# Tuning a nanobody against a bacterial cupin

How does a binder grip a surface that is both greasy and charged? On this bacterial cupin domain-containing protein, aromatic and aliphatic side chains lie among arginines, lysines and aspartates. A partner has to cover the nonpolar patches without stranding polar groups that would otherwise face water.

A 124-residue nanobody was altered a few substitutions at a time, and each mutant was compared with the parent sequence, meaning the best design up to that point. All structures and binding effects here came from computation, not experiment.

The target sequence: MRFVHHPAATVTGPLQPKGQRPGADSGDPQISSVAFDAPDDVRVGVWQCEPGGWPVRNRPDTETCYILSGRATITDAATGDRYEVVAGDVIVQPKGWSGRWDVTETVRKVYSIGVPAADG

The starting nanobody: QVQLQQSGGGLVQAGGSLRLSCAASGRTLSSYPNGWFRQAPGKEREFVGGIAWGGRYITYADSVRGRFTISRDDAKATVYLQMNSLKPEDTAVYYCATPKFDYDWLEEDYFDIWGQGTQVTVSS

A model of the two together, with the target as the first chain:
Amino acid sequence: MRFVHHPAATVTGPLQPKGQRPGADSGDPQISSVAFDAPDDVRVGVWQCEPGGWPVRNRPDTETCYILSGRATITDAATGDRYEVVAGDVIVQPKGWSGRWDVTETVRKVYSIGVPAADG
Amino acid sequence: QVQLQQSGGGLVQAGGSLRLSCAASGRTLSSYPNGWFRQAPGKEREFVGGIAWGGRYITYADSVRGRFTISRDDAKATVYLQMNSLKPEDTAVYYCATPKFDYDWLEEDYFDIWGQGTQVTVSS
């Protein structure tokens, strides 16, 4: 897989509706997303979600995100710590992580999900 | 209408192997993620492993990594879970699942379509 470039217009442009965020327990958080062409060992795309909340249970993978716009509170289940997430932030939700998202202003993010390297 | 039909479970001695099958009807598997989950008596259902991104991404729960392998046969529209070095702690009902949409995420909540479940019992 060679170098891949997705111009800003594809990051800020239209997304495909994907319905209510599954597992939502507050609000009606509607998600939309587009996956980008990327190397085989990573998945990259854009995700957007309207206000609402849901729990995250024991993530199966690690996701790194850059927040383009919006606002959410993320709560870590292990520590009880709360984080106000806004545009410009980078967050990492590691494999095994549990917590919750509460979106208060529609969030748009760029995400990257990778496969851990086999070597140490 | 997407349906998942599971097979391949049963009783096996500790250290043994089993292969579970999950055959899909009404869908080509290659475009959608597939997940394996399990639920032991008295416990919450947990993620075992998943395959996504046209088969390019496979991940496993830490408790089964190195012992279980997911594979897929697109011509037969079937996903497999090969379980080796089985332990009594692996005793559970195993479920295969797939979402309605081509999501990039393998979190359980994304999976809307579930197989009927297959009992695996590992005796000491």

Residues are numbered sequentially along each chain, not by an antibody scheme. Substitutions are always in the nanobody, whose binding loops are called CDRs.

## 1. Positions 101 and 109

In CDR3, phenylalanine 101 was changed to serine and aspartate 109 to leucine. The phenylalanine had rested on the target's Lys18, while the aspartate had lain against its Pro22 and Gly23 and formed a salt bridge with its Arg57.

Predicted binding was weaker. Ser101 found no steady partner, and Leu109 touched the target's Gly23 and Pro55 but could not pair with an arginine. The nanobody also lost hydrogen bonds to the target's Tyr111 and Glu63, so the cost may have spread along the loop.

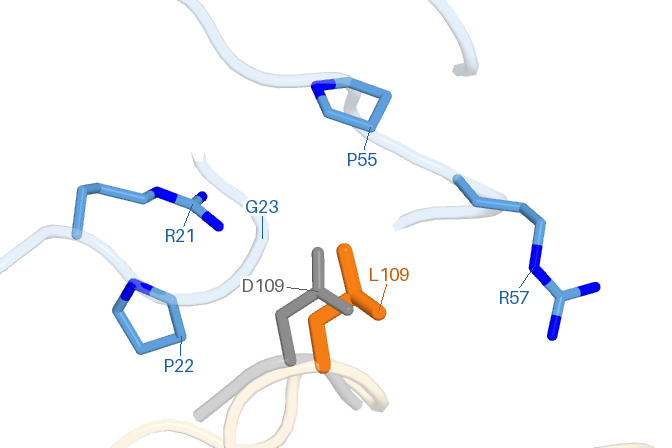
Aspartate 109 to leucine, with the old side chain gray, the new one orange, and target residues including Gly23, Pro55 and Arg57 blue. Only one of the repeated predictions is pictured each time, with dashes for its possible hydrogen bonds; a bond that most other predictions lack is treated as absent in the text.

## 2. Positions 104 and 105

Next came aspartate 104 to asparagine and tryptophan 105 to phenylalanine, both in CDR3. On the target, the aspartate had paired with Arg43 and hydrogen-bonded to Tyr111; the tryptophan had leaned on Trp47 and Tyr111 and hydrogen-bonded to Glu63.

The pair was predicted to boost binding and entered the parent sequence. Asn104 held the target's Arg43 through a backbone hydrogen bond, and Phe105 added the target's Ile113 to its two aromatic neighbors. A smaller, nonpolar ring may fit this patch better, though neither substitution was tested alone.

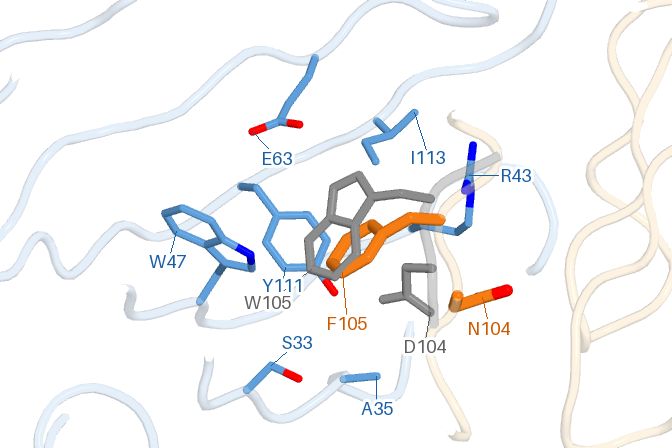
Tryptophan 105 to phenylalanine and aspartate 104 to asparagine, near the target's Arg43, Trp47, Tyr111 and Ile113.

## 3. Positions 57 and 106

This mutant took tyrosine 57 to arginine in CDR2 and leucine 106 to arginine in CDR3. The tyrosine had covered the target's Asp41, Arg43 and Ile113 through Pro116, and the leucine had touched its Arg43 and Pro60.

Binding was predicted to diminish sharply, and no reliable complex emerged. Two new positive charges beside the target's Arg43 could have been repelled.

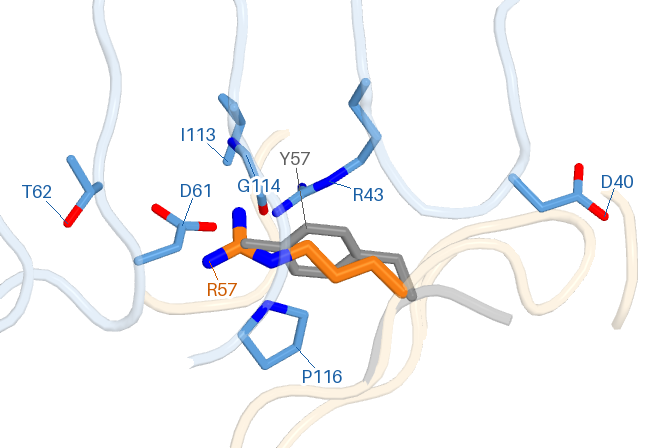
Tyrosine 57 to arginine, laid onto the parent's pose near the target's Asp40, Arg43 and Ile113.

## 4. Positions 101 and 106

Phenylalanine 101 to leucine was combined with leucine 106 to histidine. The original residues had contacted the target's Lys18 and its Arg43 and Pro60, respectively.

The result was computed to be very unfavorable. With no dependable placement of the nanobody, there were no contacts to explain it, though polar histidine may be a poor stand-in for leucine against a proline.

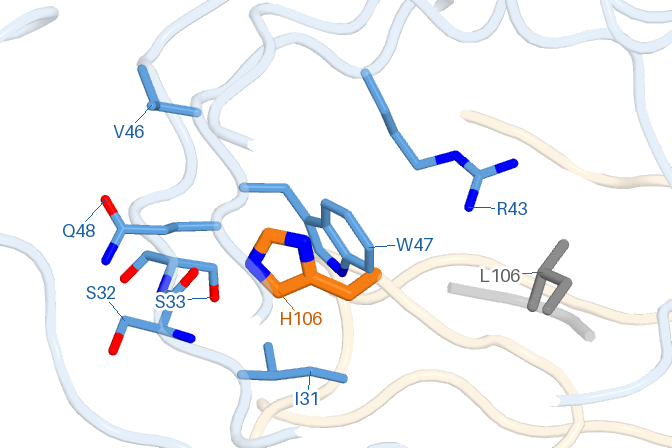
Leucine 106 to histidine, superimposed on the parent's pose with the target's Ser33, Arg43 and Trp47.

## 5. Positions 101, 107 and 110

Three CDR3 substitutions came together: phenylalanine 101 to tryptophan, glutamate 107 to tryptophan and tyrosine 110 to arginine. On the target, the phenylalanine had met Lys18, the glutamate had bridged Arg21 and Arg59, and the tyrosine had lain on Arg21 and Pro22.

These were expected to hurt badly, and the binding mode became uncertain. Removing an acid and adding a base probably clashed with this arginine-rich region.

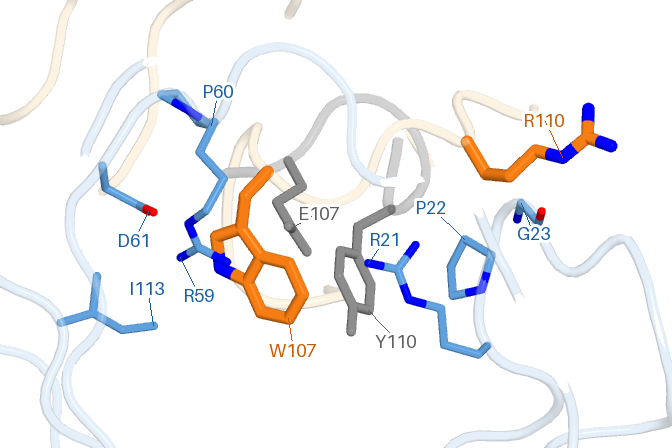
Glutamate 107 to tryptophan and tyrosine 110 to arginine, beside the target's Arg21, Pro22 and Arg59.

## 6. Positions 106, 109 and 110

Here the substitutions were leucine 106 to phenylalanine, aspartate 109 to glutamine and tyrosine 110 to phenylalanine. The leucine had touched the target's Arg43 and Pro60, the aspartate had paired with its Arg21 and Arg57, and the tyrosine had covered its Arg21 and Pro22.

Predicted binding was much weaker. Both phenylalanines kept the old partners, while Gln109 traded salt bridges for hydrogen bonds to the target's Arg21 and Pro55 backbone. The nanobody's Thr59 lost its bond to the target's Pro60 backbone. These modest shifts did not clearly explain so large a drop.

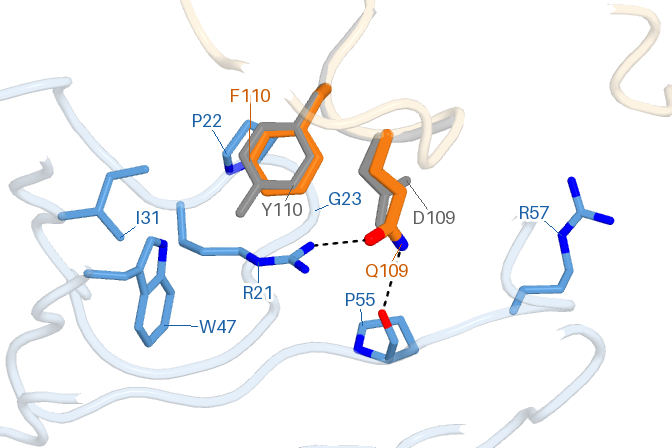
Aspartate 109 to glutamine and tyrosine 110 to phenylalanine, with the target's Arg21, Pro22, Pro55 and Arg57.

## 7. Positions 101 and 105

Phenylalanine 101 to glutamate was paired with phenylalanine 105 to tyrosine. The first ring had sat on the target's Lys18, the second among its Trp47, Tyr111 and Ile113.

Affinity was expected to fall steeply, and the nanobody docked differently. Glu101 gained a salt bridge to the target's Lys18, but Tyr105 moved to its Val56, Arg59 and Pro60. The added hydroxyl may have been unwelcome in the original hydrophobic patch.

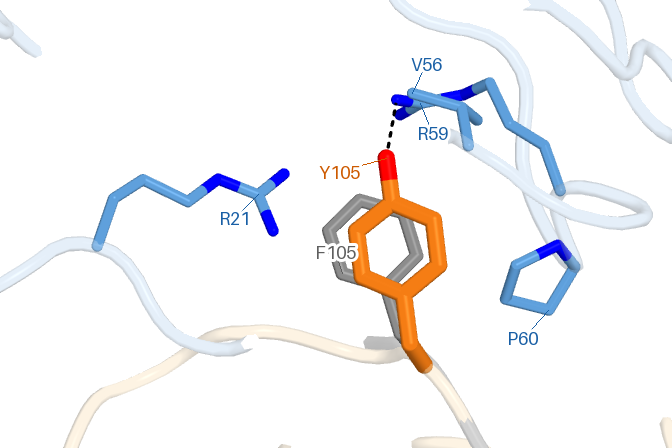
Phenylalanine 105 to tyrosine, with the old binder laid onto the new pose near the target's Val56, Arg59 and Pro60.

## 8. Positions 104 and 105

This mutant changed asparagine 104 to serine and phenylalanine 105 to methionine. The asparagine had held the target's Arg43, and the phenylalanine had nestled against its Trp47, Tyr111 and Ile113.

The combination was computed to be strongly unfavorable and gave no trustworthy pose. Flexible methionine may not replace a flat ring among aromatic neighbors, and serine offers less surface than asparagine.

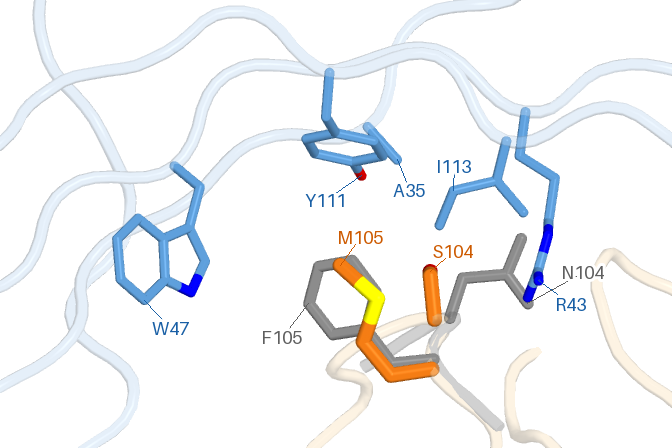
Phenylalanine 105 to methionine and asparagine 104 to serine, by the target's Arg43, Trp47 and Tyr111.

## 9. Positions 56 and 101

Arginine 56 to glutamine, in CDR2, accompanied phenylalanine 101 to tryptophan. The arginine had formed a salt bridge with the target's Asp40, and the phenylalanine had touched its Lys18.

The substitutions were predicted to diminish binding. In an altered pose, Gln56 lay against the target's Ala117, while Trp101 stayed on its Lys18 and hydrogen-bonded to that residue's backbone. Losing the charge pair may have loosened CDR2.

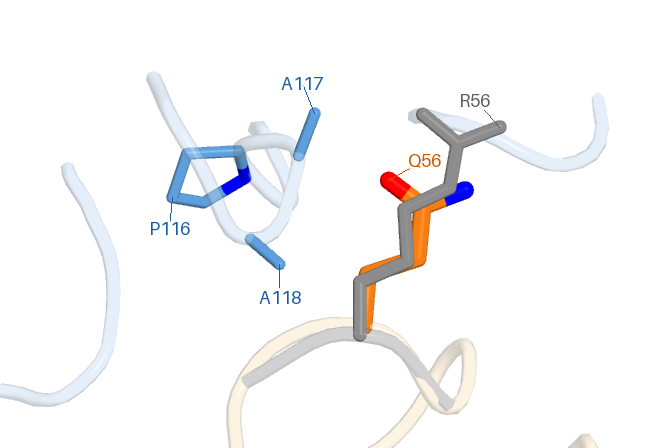
Arginine 56 to glutamine, with the old binder overlaid on the new pose beside the target's Pro116, Ala117 and Ala118.

## 10. Positions 56, 103 and 106

The next set was arginine 56 to leucine, tyrosine 103 to asparagine and leucine 106 to serine. Their respective partners on the target had been Asp40, Lys18, and Arg43 with Pro60.

Predicted binding was far weaker, with no convincing docked arrangement. Giving up a salt bridge and shrinking two packing side chains at once plausibly removed too much support.

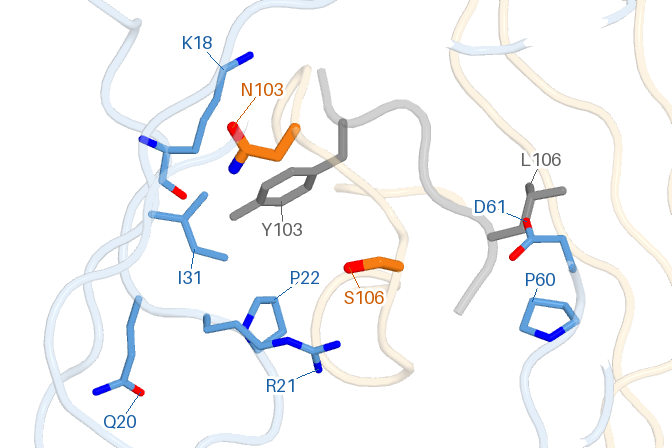
Leucine 106 to serine and tyrosine 103 to asparagine, placed on the parent's pose near the target's Lys18 and Pro60.

## 11. Positions 101, 103 and 109

This mutant combined phenylalanine 101 to glutamate, tyrosine 103 to isoleucine and aspartate 109 to serine. Both rings had touched the target's Lys18, and the aspartate had bridged its Arg21 and Arg57.

The trio was expected to enhance affinity and was carried forward. Glu101 rested on the target's Lys18, Ile103 only grazed the surface, and Ser109 hydrogen-bonded to the target's Arg21. The nanobody's framework Glu44 now paired with the target's Arg57, and its Tyr57 gained the target's Val42 and Asp61. Smaller side chains may have let the interface settle, but no single one could be credited.

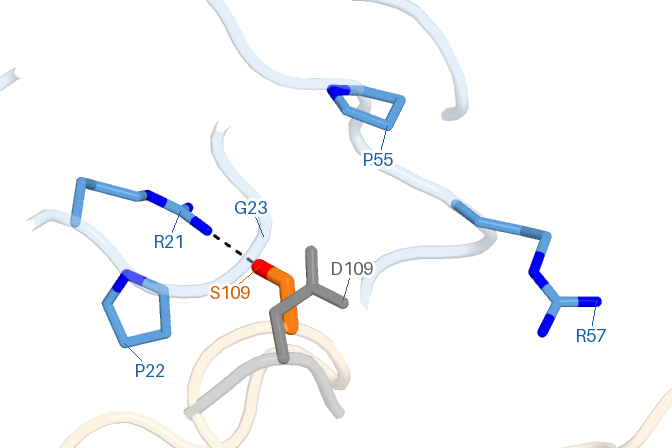
Aspartate 109 to serine, near the target's Arg21, Pro22 and Arg57.

## 12. Positions 57 and 110

Tyrosine 57 to tryptophan came with tyrosine 110 to histidine. The first tyrosine had spanned the target's Asp41 to Arg43 and Ile113 to Val115, hydrogen-bonding to its Asp61. The second had covered the target's Arg21 and Pro22, hydrogen-bonding to its Trp47.

This was expected to hurt. Trp57 kept the packing but lost the hydrogen bond, and His110 contacted only the target's Arg21. The nanobody's Thr59 also let go of the target's Pro60. Aromatic character alone apparently could not replace both tyrosines.

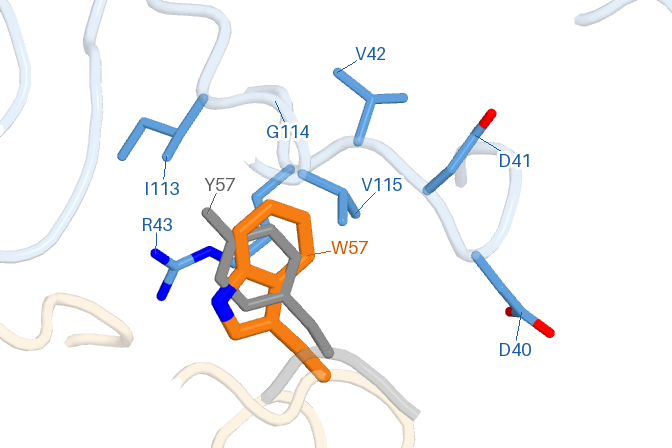
Tyrosine 57 to tryptophan, against the target's Asp41, Val42, Arg43 and Val115.

## 13. Positions 52 and 101

Alanine 52 to glycine, in CDR2, was joined by glutamate 101 to alanine. The alanine had touched the target's Arg43, and the glutamate its Lys18.

The pair was computed to be favorable and joined the parent sequence. Gly52 made no lasting contact, and Ala101 merely brushed the target's Lys18. The contacts did not explain the gain, although trimming may have eased crowding.

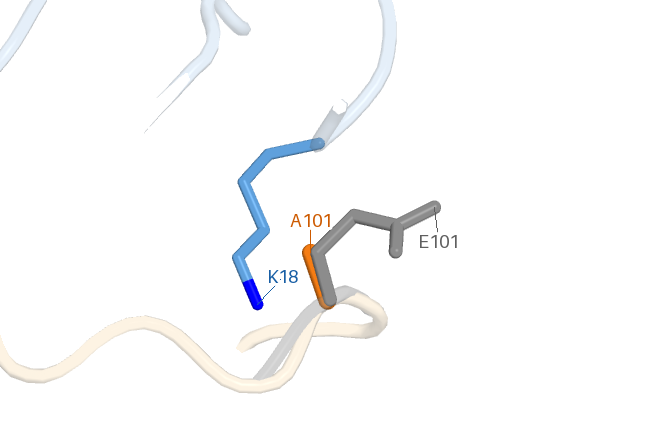
Glutamate 101 to alanine, next to the target's Lys18.

## 14. Positions 57 and 109

Tyrosine 57 to arginine returned, now with serine 109 to tryptophan. The tyrosine had hydrogen-bonded to the target's Arg43 and Asp61, and the serine to its Arg21.

Affinity was predicted to drop greatly, and the model found no secure pose. Charge repulsion near the target's Arg43 or excess bulk at nanobody position 109 could each have contributed.

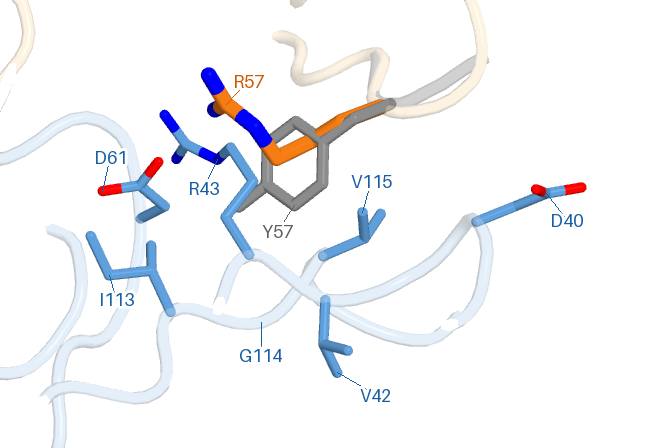
Tyrosine 57 to arginine, mapped onto the parent's pose with the target's Arg43, Asp61 and Val115.

## 15. Positions 57 and 59

Within CDR2, the mutant took tyrosine 57 to lysine and threonine 59 to tryptophan. The tyrosine had lain across the target's Asp41 to Arg43, Gly114 and Val115; the threonine had hydrogen-bonded to its Pro60 backbone.

Together they were expected to reduce affinity severely. Lys57 shifted to the target's Pro39, Asp40 and Val42, and Trp59 to its Arg43, Val115 and Pro116. The nanobody's Leu106 and Glu107 left the target's Pro60, and its Tyr60 released the target's Lys95, suggesting disruption well beyond the substituted positions.

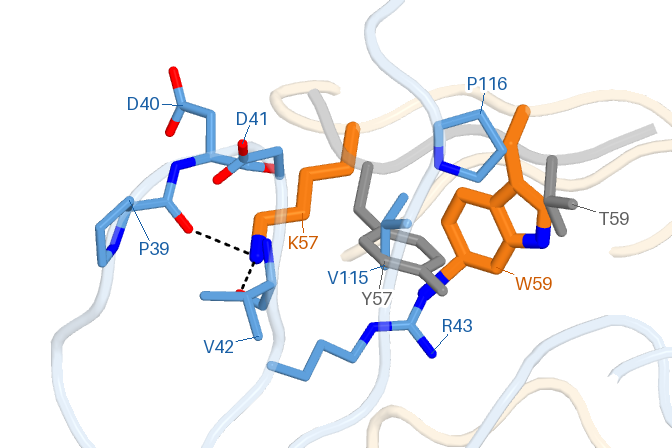
Tyrosine 57 to lysine and threonine 59 to tryptophan, among the target's Asp40, Val42, Arg43 and Val115.

## 16. Positions 57 and 112

Tyrosine 57 to methionine was tried with aspartate 112 to methionine in CDR3. The tyrosine had supplied broad packing and bonds to the target's Arg43 and Asp61, whereas the aspartate had scarcely reached its Pro22.

Predicted binding came out weaker. Met57 still touched the target's Val42, Arg43 and Val115 but made neither hydrogen bond. Met112 settled onto the target's Pro22, which seemingly did not compensate.

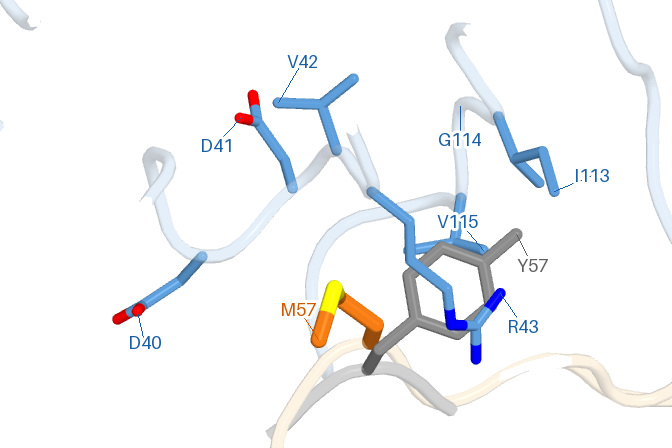
Tyrosine 57 to methionine, alongside the target's Asp40, Val42, Arg43 and Val115.

## 17. Positions 105 and 109

Phenylalanine 105 to tyrosine reappeared with serine 109 to aspartate. The ring had contacted the target's Trp47, Tyr111 and Ile113, and the serine its Arg21.

The effect was computed to be highly unfavorable. Tyr105 kept all three neighbors, but its hydroxyl gained no hydrogen bond to the target, a likely penalty if buried. Asp109 regained salt bridges to the target's Arg21 and Arg57, while the nanobody's Glu44 and Arg45 lost their hold on the latter, so the new pairing may have largely displaced an existing one.

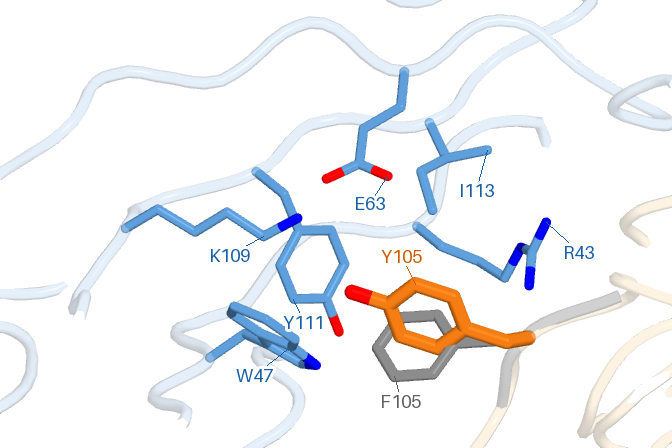
Phenylalanine 105 to tyrosine, among the target's Trp47, Tyr111 and Ile113.

## 18. Positions 105, 109 and 110

This mutant carried phenylalanine 105 to tyrosine, serine 109 to valine and tyrosine 110 to aspartate. On the target, the phenylalanine had occupied the patch around Tyr111, the serine had bonded to Arg21, and the tyrosine had touched Arg21, Pro22 and Trp47.

Binding was predicted to diminish drastically, leaving no credible complex. A hydroxyl in a nonpolar patch, a lost hydrogen bond and a missing ring were all plausible causes.

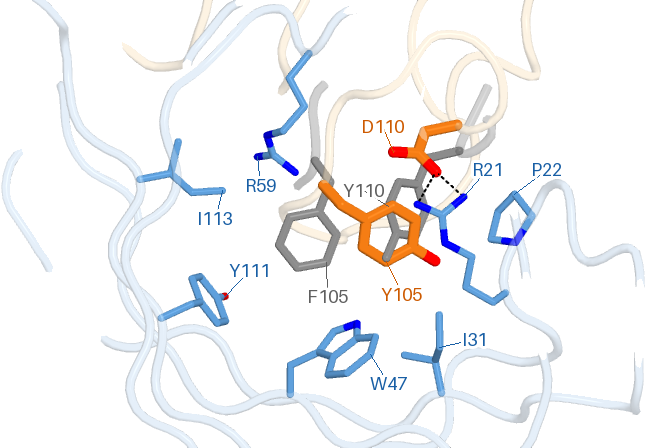
Phenylalanine 105 to tyrosine and tyrosine 110 to aspartate, with the target's Arg21, Pro22, Trp47 and Tyr111.

## What this target wants from a binder

The best design was mutant 13, with a confidently modelled interface and far stronger predicted binding than the start. It carried Gly52, Ala101, Ile103, Asn104, Phe105 and Ser109.

Its sequence: QVQLQQSGGGLVQAGGSLRLSCAASGRTLSSYPNGWFRQAPGKEREFVGGIGWGGRYITYADSVRGRFTISRDDAKATVYLQMNSLKPEDTAVYYCATPKADINFLEESYFDIWGQGTQVTVSS

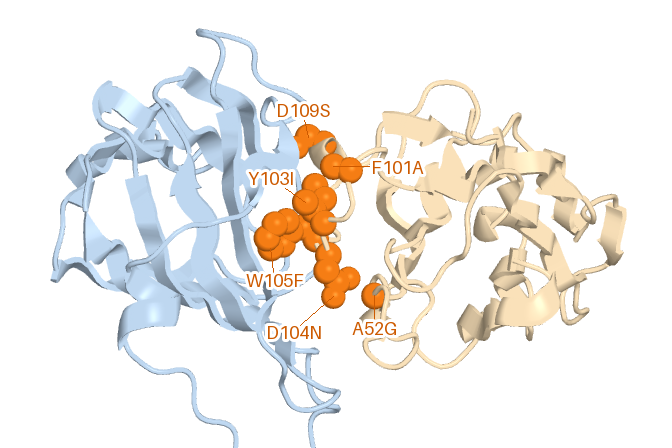
The whole final complex, with the target pale blue, the nanobody pale orange, and side chains that differ from the start as orange spheres.

Because substitutions always came in groups, the lessons for single positions remain inferences. The predictions favored three nanobody rings: Phe105 against the target's Trp47, Tyr111 and Ile113; Tyr57, packing broadly while hydrogen-bonding to the target's Arg43 and Asp61; and Tyr110 over the target's Arg21 and Pro22. They also favored the nanobody's Leu106 and Thr59 on the target's Pro60, and its neutral Asn104 beside the target's Arg43.

Charge pairs completed the modelled interface. The nanobody's Arg56 met the target's Asp40, its Asp62 and Asp102 met the target's Lys95 and Lys18, its Glu107 met the target's Arg21, and its Glu44 and Glu108 shared the target's Arg57. Small residues at nanobody positions 52, 101 and 109 belonged to the favored combination.

The predictions argued against positive charges near the target's arginines, tyrosine at nanobody position 105, and every replacement tried for the nanobody's Arg56, Tyr57, Leu106 or Tyr110. They gave no reason to add salt bridges at the expense of a well-fitted ring.